User: The target is a bacteriocin immunity protein from Enterococcus, possibly just one domain of it: MSESKFVIMMNQLSVAYSDEKVAQMPKIKEMIFNAAQELEKTENTKLVGTKLCHAITLSYLETKQPFPEAVINLYYQLKHDAEIYQGIAMSTMLLPLWF

The starting binder is this nanobody: QVQLVESGGGLVQPGGSLRLSCAASRSDARFFYMGWYRQAPGKERESVASHFLGGSTTYADSVKGRFTISRDNAKNTVYLQMNSLKPEDTAVYYCTTLDLRTGEYSWGQGTQVTVSS

In silico complex, binder last:
């Protein structure tokens, strides 16, 4: 189970990292790469997903810059994993920030 | 650092095939991606294909359907199968990597691919 989730998340991070629009956003690339490094070290998909989802949220709140679709997709992929990790009731506290 | 050794280049007729290989000097390194760039005379270096640790791949539009990238993670070796080669594919092909643990980029010395009748 954890190996499958590890491969899935590493692929999700890779897809977002490789996006052409993300290539123009060095801070976003760095956040994704740092998450990939932590995932490789810890293999803890729930913790890494939660931390990256939080970092993306903070970046949006600080800059108010629109995010590429690839980052929005990554956020909701990670939010799904965070909701499972933290329970469904807590997911209502993680409001969509790009809309 | 990591040294990258490319092989498999050469002269081939249009429509032909070549297989490029790139082996990293250290099998214990773990790369976030391994891939290929190319540079034709008088042109800027462009991405051709990349293979990411999670299994995803990317291709330039100009090579989709003709080139296939594959990777042996245990040997830290990446391959580029080039089919249906065109004169426009003539370039020096460079292997490139991003080390997941150090964040360091590495580049090979390049291997010449020439497609000419």
């Amino acid at each position: 189970m954890s190996e499958s989730k590890f491969v899935i998340m590493m692929n999700q991070l890779s897809v977002a990292y490789s996006d052409e629009k993300v290539a123009q956003m060095p801070k976003i690339k760095e956040m994704i790469f740092n998450a990939a490094q932590e995932l490789e070290k810890t293999e803890n998909t729930k913790l890494v997903g939660t931390k990256l989802c939080h970092a993306i949220t903070l970046s949006y709140l600080e800059t108010k810059q629109p995010f590429p679709e690839a980052v929005i997709n990554l956020y909701y992929q990670l939010k799904h994993d965070a909701e499972i990790y933290q329970g469904i009731a807590m997911s209502t506290m993680l409001l969509p920030l790009w809309f | 650092q990591v040294q990258l050794v490319e092989s498999g280049g050469g002269l081939v007729q249009p429509g032909g095939s070549l297989r490029l290989s790139c082996a990293a000097s250290r099998s214990d390194a773990r790369f976030f991606y391994m891939g290929w760039y190319r540079q034709a005379p008088g042109k800027e270096r462009e991405s051709v294909a990349s293979h990411f640790l999670g299994g995803s791949t990317t291709y330039a539009d100009s090579v989709k359907g003709r080139f296939t990238i594959s990777r042996d993670n245990a040997k830290n070796t990446v391959y580029l199968q080039m089919n249906s080669l065109k004169p426009e594919d003539t370039a020096v092909y460079y292997c490139t990597t991003l080390d997941l643990r150090t964040g360091e980029y590495s580049w090979g010395q390049g291997t010449q691919v020439t497609v000419s009748s």

How does it sit on the target?

Reply: Every structure and outcome here is a computed prediction, not an experimental measurement. Numbering runs sequentially along each chain, without an antibody scheme.

The nanobody lies against a helical face. In CDR1, F32 rests among target M10, S14, Y17, F33 and A36, while R30 forms a salt bridge with target E40. In CDR2, F52 covers target S14 and S18, L53 meets target M10, and S56 has a backbone hydrogen bond with target N11. In CDR3, L98 and L100 lie against target F33, with L100 also reaching A36, Q37 and E40. Binder R101 pairs with target E40, and binder Y105 hydrogen-bonds to target Y17.

Each mutant is compared with the parent, meaning the best design so far.

User: What does S56A do?

Reply: It is predicted to improve binding. The CDR2 serine's backbone hydrogen bond with target N11 gives way to an alanine that only grazes N11, S14 and V15. Meanwhile, binder F52 gains contact with target Y17, so the benefit may come from how the loop settles. This mutant becomes the parent.

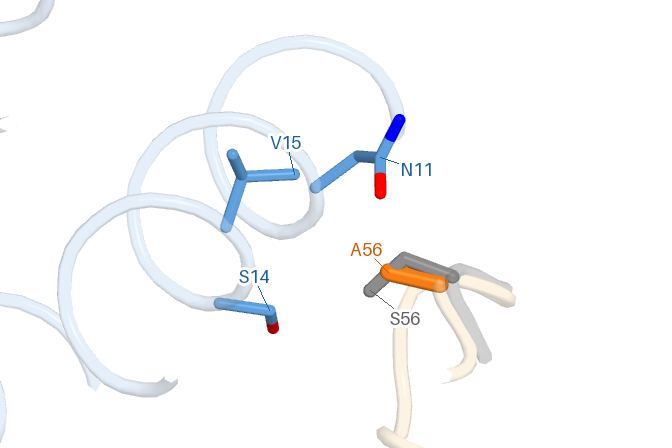
S56A beside target N11, S14 and V15, with the old side chain in gray, the new one in orange and target residues in blue. Throughout, dashed lines are the polar contacts of just the one model drawn; the text counts only contacts that most of the models share.

User: How about R30G/L100I?

Reply: The predicted effect is strongly negative, and the mutant has no reliable placement. Glycine cannot keep R30's salt bridge to target E40, and isoleucine, branching nearer the backbone, may fit poorly where L100 meets target F33, A36, Q37 and E40. Either edit could be responsible, and neither is kept.

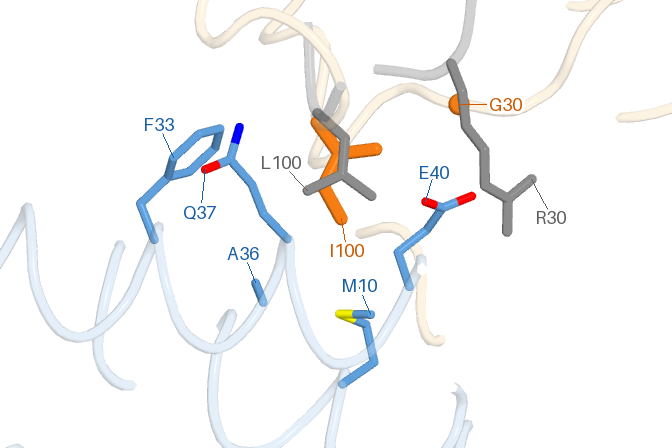
R30G/L100I with target M10, F33, A36, Q37 and E40.

User: And Y33A/L53V?

Reply: This pair is predicted to improve binding. Binder Y33 in CDR1 only brushes target Y17, and alanine there has no lasting contact. Valine at 53 keeps leucine's contact with target M10. Elsewhere, binder R101 gains a backbone hydrogen bond with target Q37, while L100 leaves target F33. Less bulk may let the loops seat differently, though the two contributions cannot be separated. Both edits join S56A in the parent.

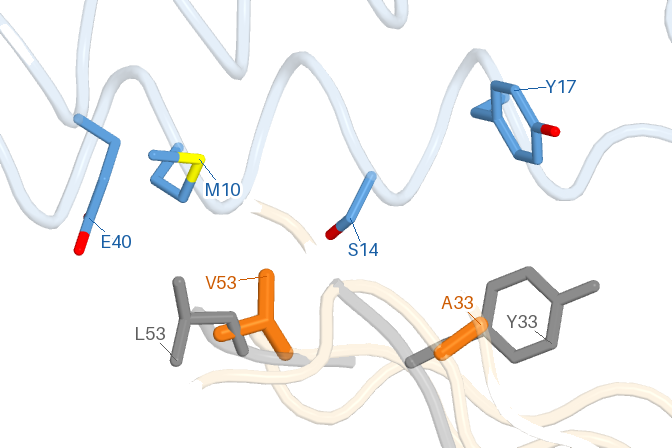
Y33A/L53V with target M10, S14, Y17 and E40.

User: What happens with R30K/F32G?

Reply: It is predicted to impair binding severely, leaving no dependable pose. Lysine keeps the charge that R30 offers target E40, albeit with different geometry. Glycine removes the ring lying against target S14, Y17, F33 and A36. That seems the likelier cause, but this pair does not isolate it.

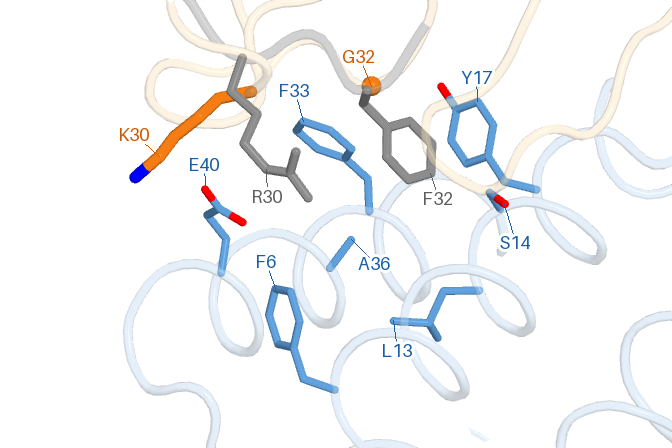
R30K/F32G overlaid on the parent's pose, near target S14, Y17, F33, A36 and E40.

User: What about T58E?

Reply: The predicted effect is negative. T58 in CDR2 rests on target S18, whereas glutamate brings a negative charge close to target E20. Repulsion may contribute, and the parent keeps its threonine.

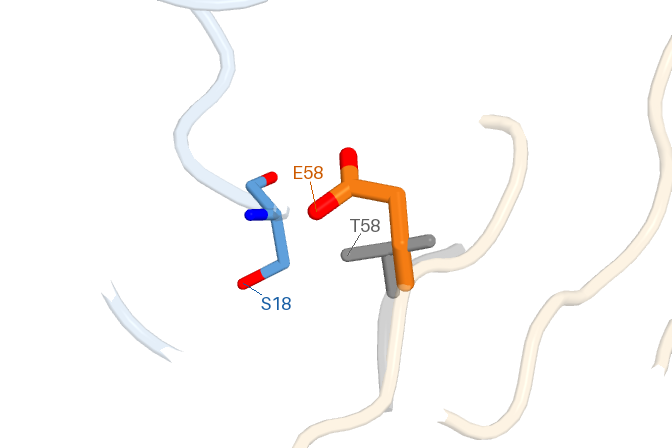
T58E beside target S18.

User: How does L100K fare?

Reply: It is predicted to impair binding greatly. The parent's leucine lies across target M10, A36, Q37 and E40, with a backbone hydrogen bond to Q37. Lysine might look like a partner for E40, yet the mutant cannot be placed with confidence. This patch probably suits a compact nonpolar side chain more than a charged one.

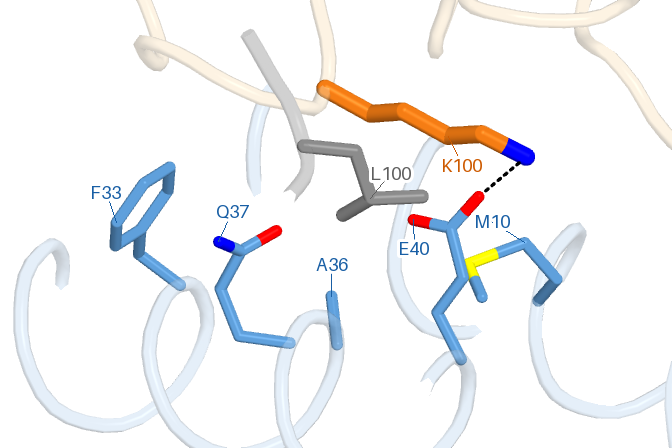
L100K with target M10, F33, A36, Q37 and E40.

User: What does F32V/G54N give?

Reply: A large negative predicted effect, with no trustworthy pose. Valine is probably too short to span the target surface that F32 covers, from S14 and Y17 to F33 and A36. Asparagine also adds a polar side chain where G54 in CDR2 skims target N11 and S14. The cost could come from either edit.

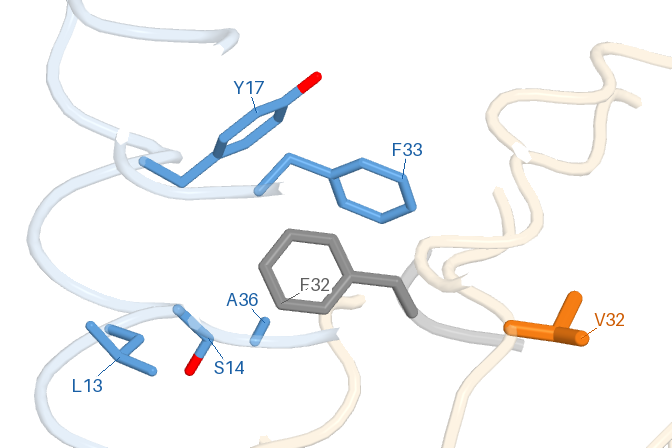
F32V overlaid on the parent's pose, near target L13, S14, Y17, F33 and A36.

User: And F52I?

Reply: This edit is predicted to impair binding sharply. F52 lies over target S14, Y17 and S18, and with isoleucine no convincing complex emerges. Being hydrophobic is apparently not enough here; the flat ring may be what fits against the helix.

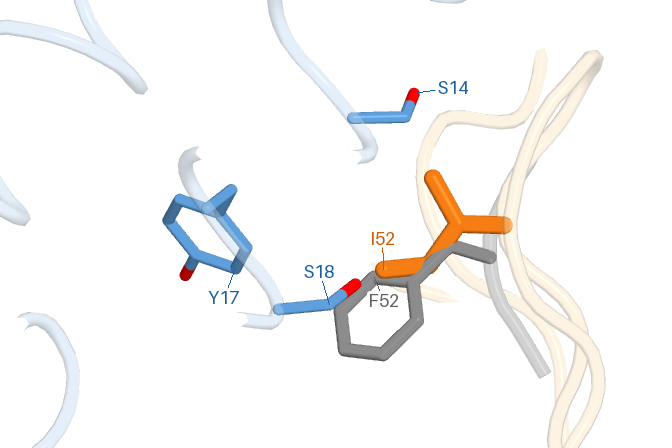
F52I with target S14, Y17 and S18.

User: What about T58E/L98K?

Reply: The predicted effect is strongly negative. Here E58 keeps contact with target S18 and adds a hydrogen bond to it. K98 touches target Y17 as well as F33, which L98 already meets, while binder F32 loses target S14. These contacts do not readily explain so large a drop. Partly burying lysine's charge may be costly, and T58E is already unfavorable alone.

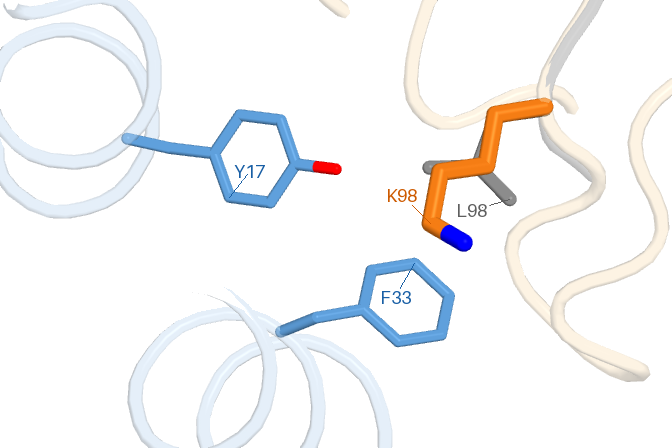
L98K beside target Y17 and F33.

User: How does G54A/Y105E compare?

Reply: Its predicted effect is positive. Where glycine only skims the target, A54 settles against V7 and M10 and forms a backbone hydrogen bond with N11. Binder A56 also gains contact with target N11. In CDR3, Y105's hydrogen bond to target Y17 disappears, and glutamate finds no steady partner. The closer CDR2 fit plausibly explains the gain, although neither edit appears alone. Both carry forward into the parent.

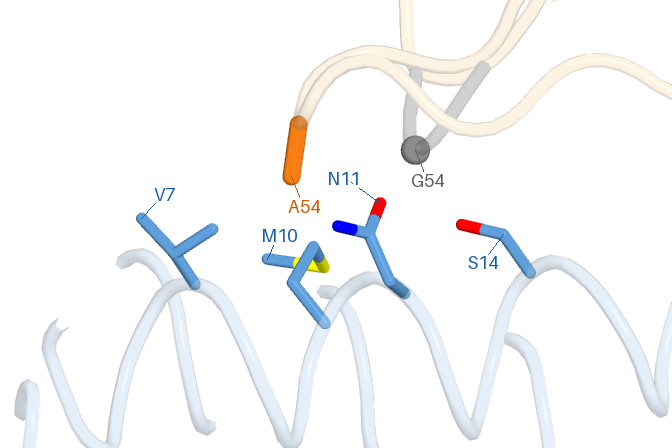
G54A with target V7, M10, N11 and S14.

User: What does F32Y do?

Reply: It is predicted to impair binding severely, and the pose becomes uncertain. The parent's ring sits among target M10, S14, Y17, F33 and A36. Tyrosine adds only a hydroxyl, which suggests that this largely nonpolar site lacks either the room or a hydrogen-bond partner for it.

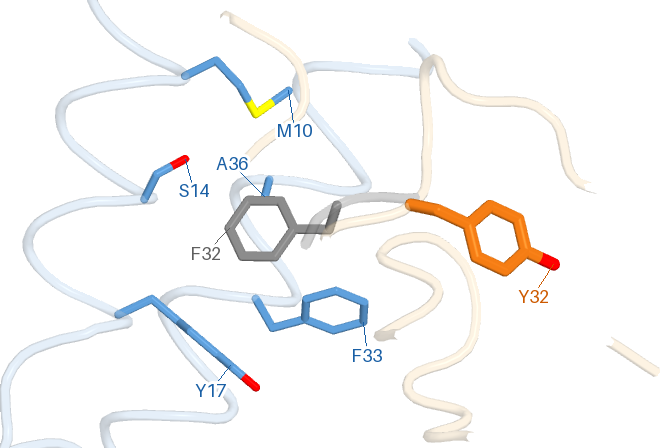
F32Y overlaid on the parent's pose, near target M10, S14, Y17, F33 and A36.

User: And A54F/G103L?

Reply: The predicted effect is very negative, with no reliable arrangement of the chains. A54 already fits against target V7 and M10, so phenylalanine may overfill the space. Leucine also adds bulk where G103 in CDR3 grazes target F33 and Q37. Crowding at either site is plausible.

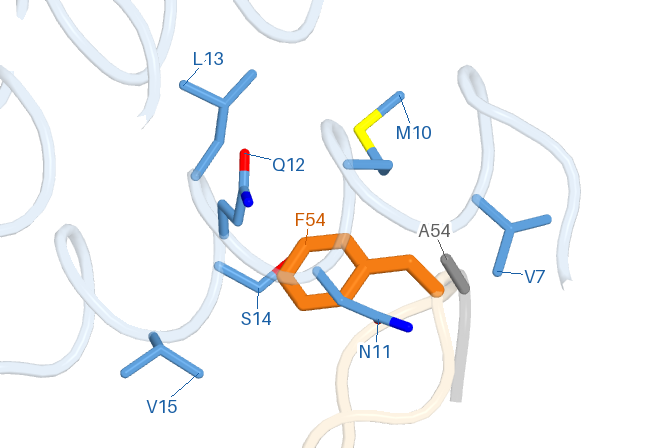
A54F overlaid on the parent's pose, near target V7, M10, N11 and S14.

User: What happens with G55Y?

Reply: It is predicted to impair binding greatly. G55 in CDR2 lightly touches target N11, and tyrosine makes no stable contact. Its neighbors change too: A54 trades its backbone hydrogen bond with N11 for simple packing, and A56 stops packing there. Glycine may allow a turn that positions both alanines.

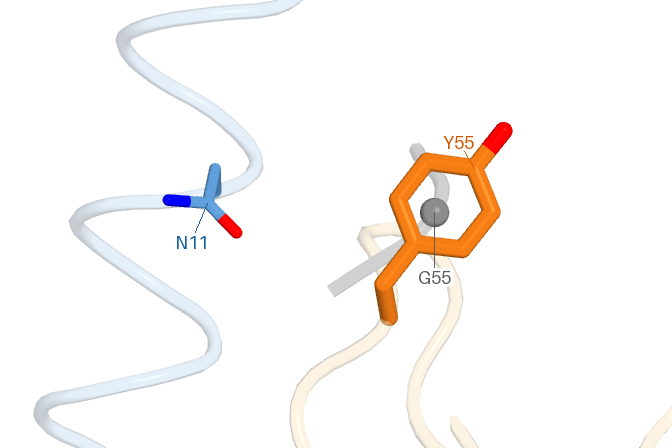
G55Y beside target N11.

User: How about F52H/G103Y?

Reply: This mutant has a strongly negative predicted effect and no well-defined pose. Histidine offers target S14 and S18 a smaller, more polar ring than F52, while tyrosine puts a large group where G103 passes target F33 and Q37. Their separate effects are unknown.

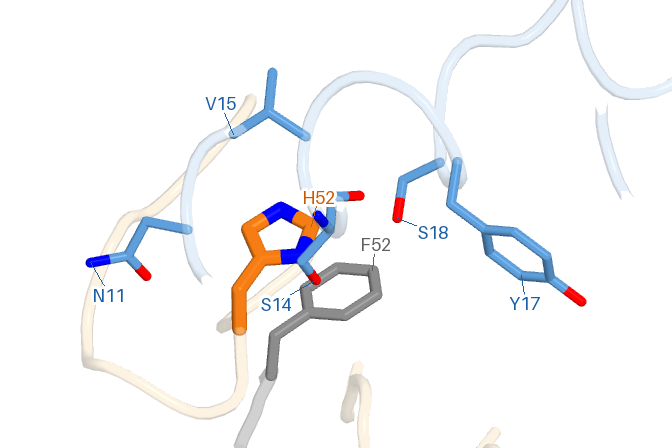
F52H with target N11, S14, V15, Y17 and S18.

User: What does G55N/R101L do?

Reply: It is predicted to impair binding heavily, and the nanobody shifts. R101's backbone hydrogen bond with target Q37 is gone, and L101 meets target E69 instead. N55 has no steady contact, binder F32 loses target M10, and A54 loses target V7 and M10. Either edit might drive the move, which appears to sacrifice useful nonpolar packing.

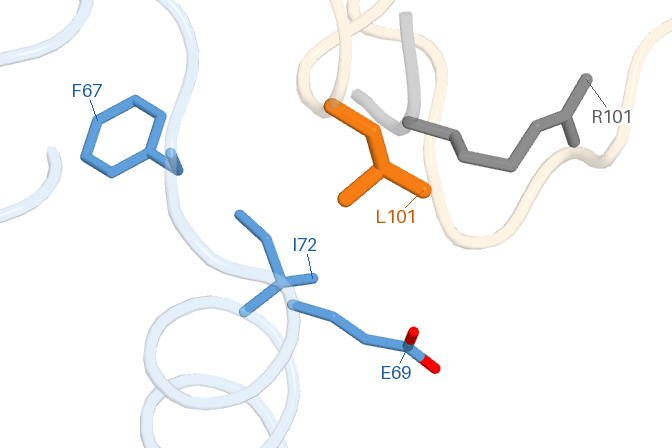
R101L near target F67, E69 and I72, with the parent overlaid on the mutant's pose.

User: And T58G/G103M?

Reply: The predicted effect is large and negative. Methionine reaches target F33, which G103 only grazes, but glycine at 58 gives up target S18, and binder F32 loses target M10. The added contact apparently fails to offset the losses, or itself disturbs the fit.

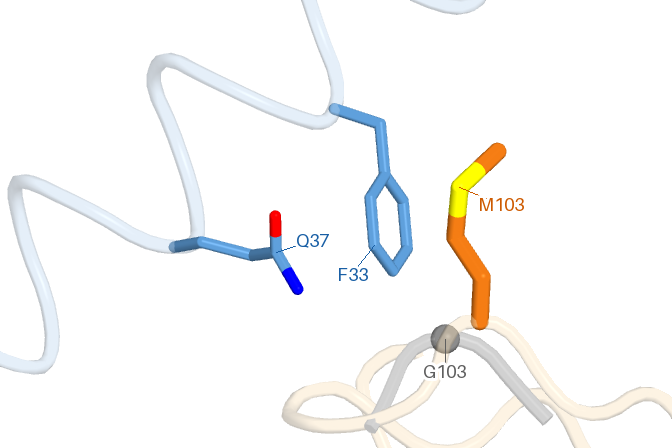
G103M beside target F33 and Q37.

User: How does F52N/V53A fare?

Reply: The pair is predicted to impair binding drastically, with no credible placement. Both edits shrink CDR2 side chains, removing the ring over target S14 and S18 and shortening the reach toward target M10. Lost nonpolar surface is a reasonable explanation, though each edit's share is unclear.

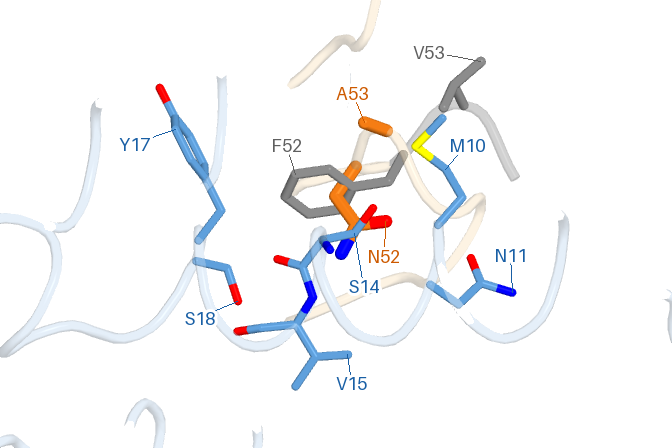
F52N/V53A overlaid on the parent's pose, near target M10, S14, Y17 and S18.

User: What about G55I/L100Y?

Reply: Its predicted effect is strongly negative, and the pose is unresolved. Isoleucine may strain the glycine turn near target N11, and tyrosine may be too large for L100's place against target A36, Q37 and E40. The parent stays unchanged.

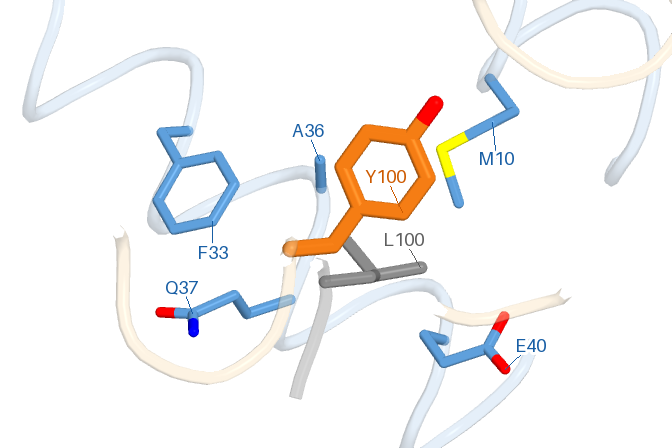
L100Y overlaid on the parent's pose, near target M10, F33, A36, Q37 and E40.

User: Which design comes out best overall?

Reply: The one carrying Y33A/L53V/G54A/S56A/Y105E: QVQLVESGGGLVQPGGSLRLSCAASRSDARFFAMGWYRQAPGKERESVASHFVAGATTYADSVKGRFTISRDNAKNTVYLQMNSLKPEDTAVYYCTTLDLRTGEESWGQGTQVTVSS

It is predicted to bind far better than the starting design, and its interface is modelled with confidence.

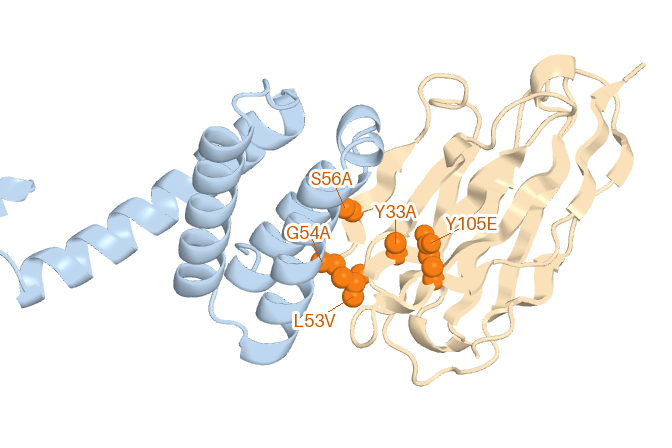
The final complex, with the target in pale blue, the binder in pale orange and side chains that differ from the start as orange spheres.

User: So what does this target want from a binder?

Reply: The predictions favor closely fitted nonpolar side chains against its helices. Phenylalanine is preferred at binder 32, among target M10, S14, Y17, F33 and A36, and at 52, over target S14 and S18. Leucine suits 100, against target A36, Q37 and E40. Single edits support all three, and even tyrosine at 32 or isoleucine at 52 carries a large predicted cost.

In CDR2, they favor small residues: V53 on target M10, A54 on target V7 and M10, glycine at 55, and A56 on target N11, with both alanines making backbone hydrogen bonds to N11. Threonine is preferred to glutamate at 58, beside target S18.

The best model also keeps R30's salt bridge to target E40, L98 against target Y17 and F33, and backbone hydrogen bonds from L100 and R101 to target Q37, although edits at 30, 98 and 101 come only in pairs. The binder's tyrosines at 33 and 105 appear dispensable.

The predictions argue against lysine in place of either contacting CDR3 leucine and against bulk at 55. Large side chains at 54 and 103 also look unfavorable, though that evidence comes only from paired edits.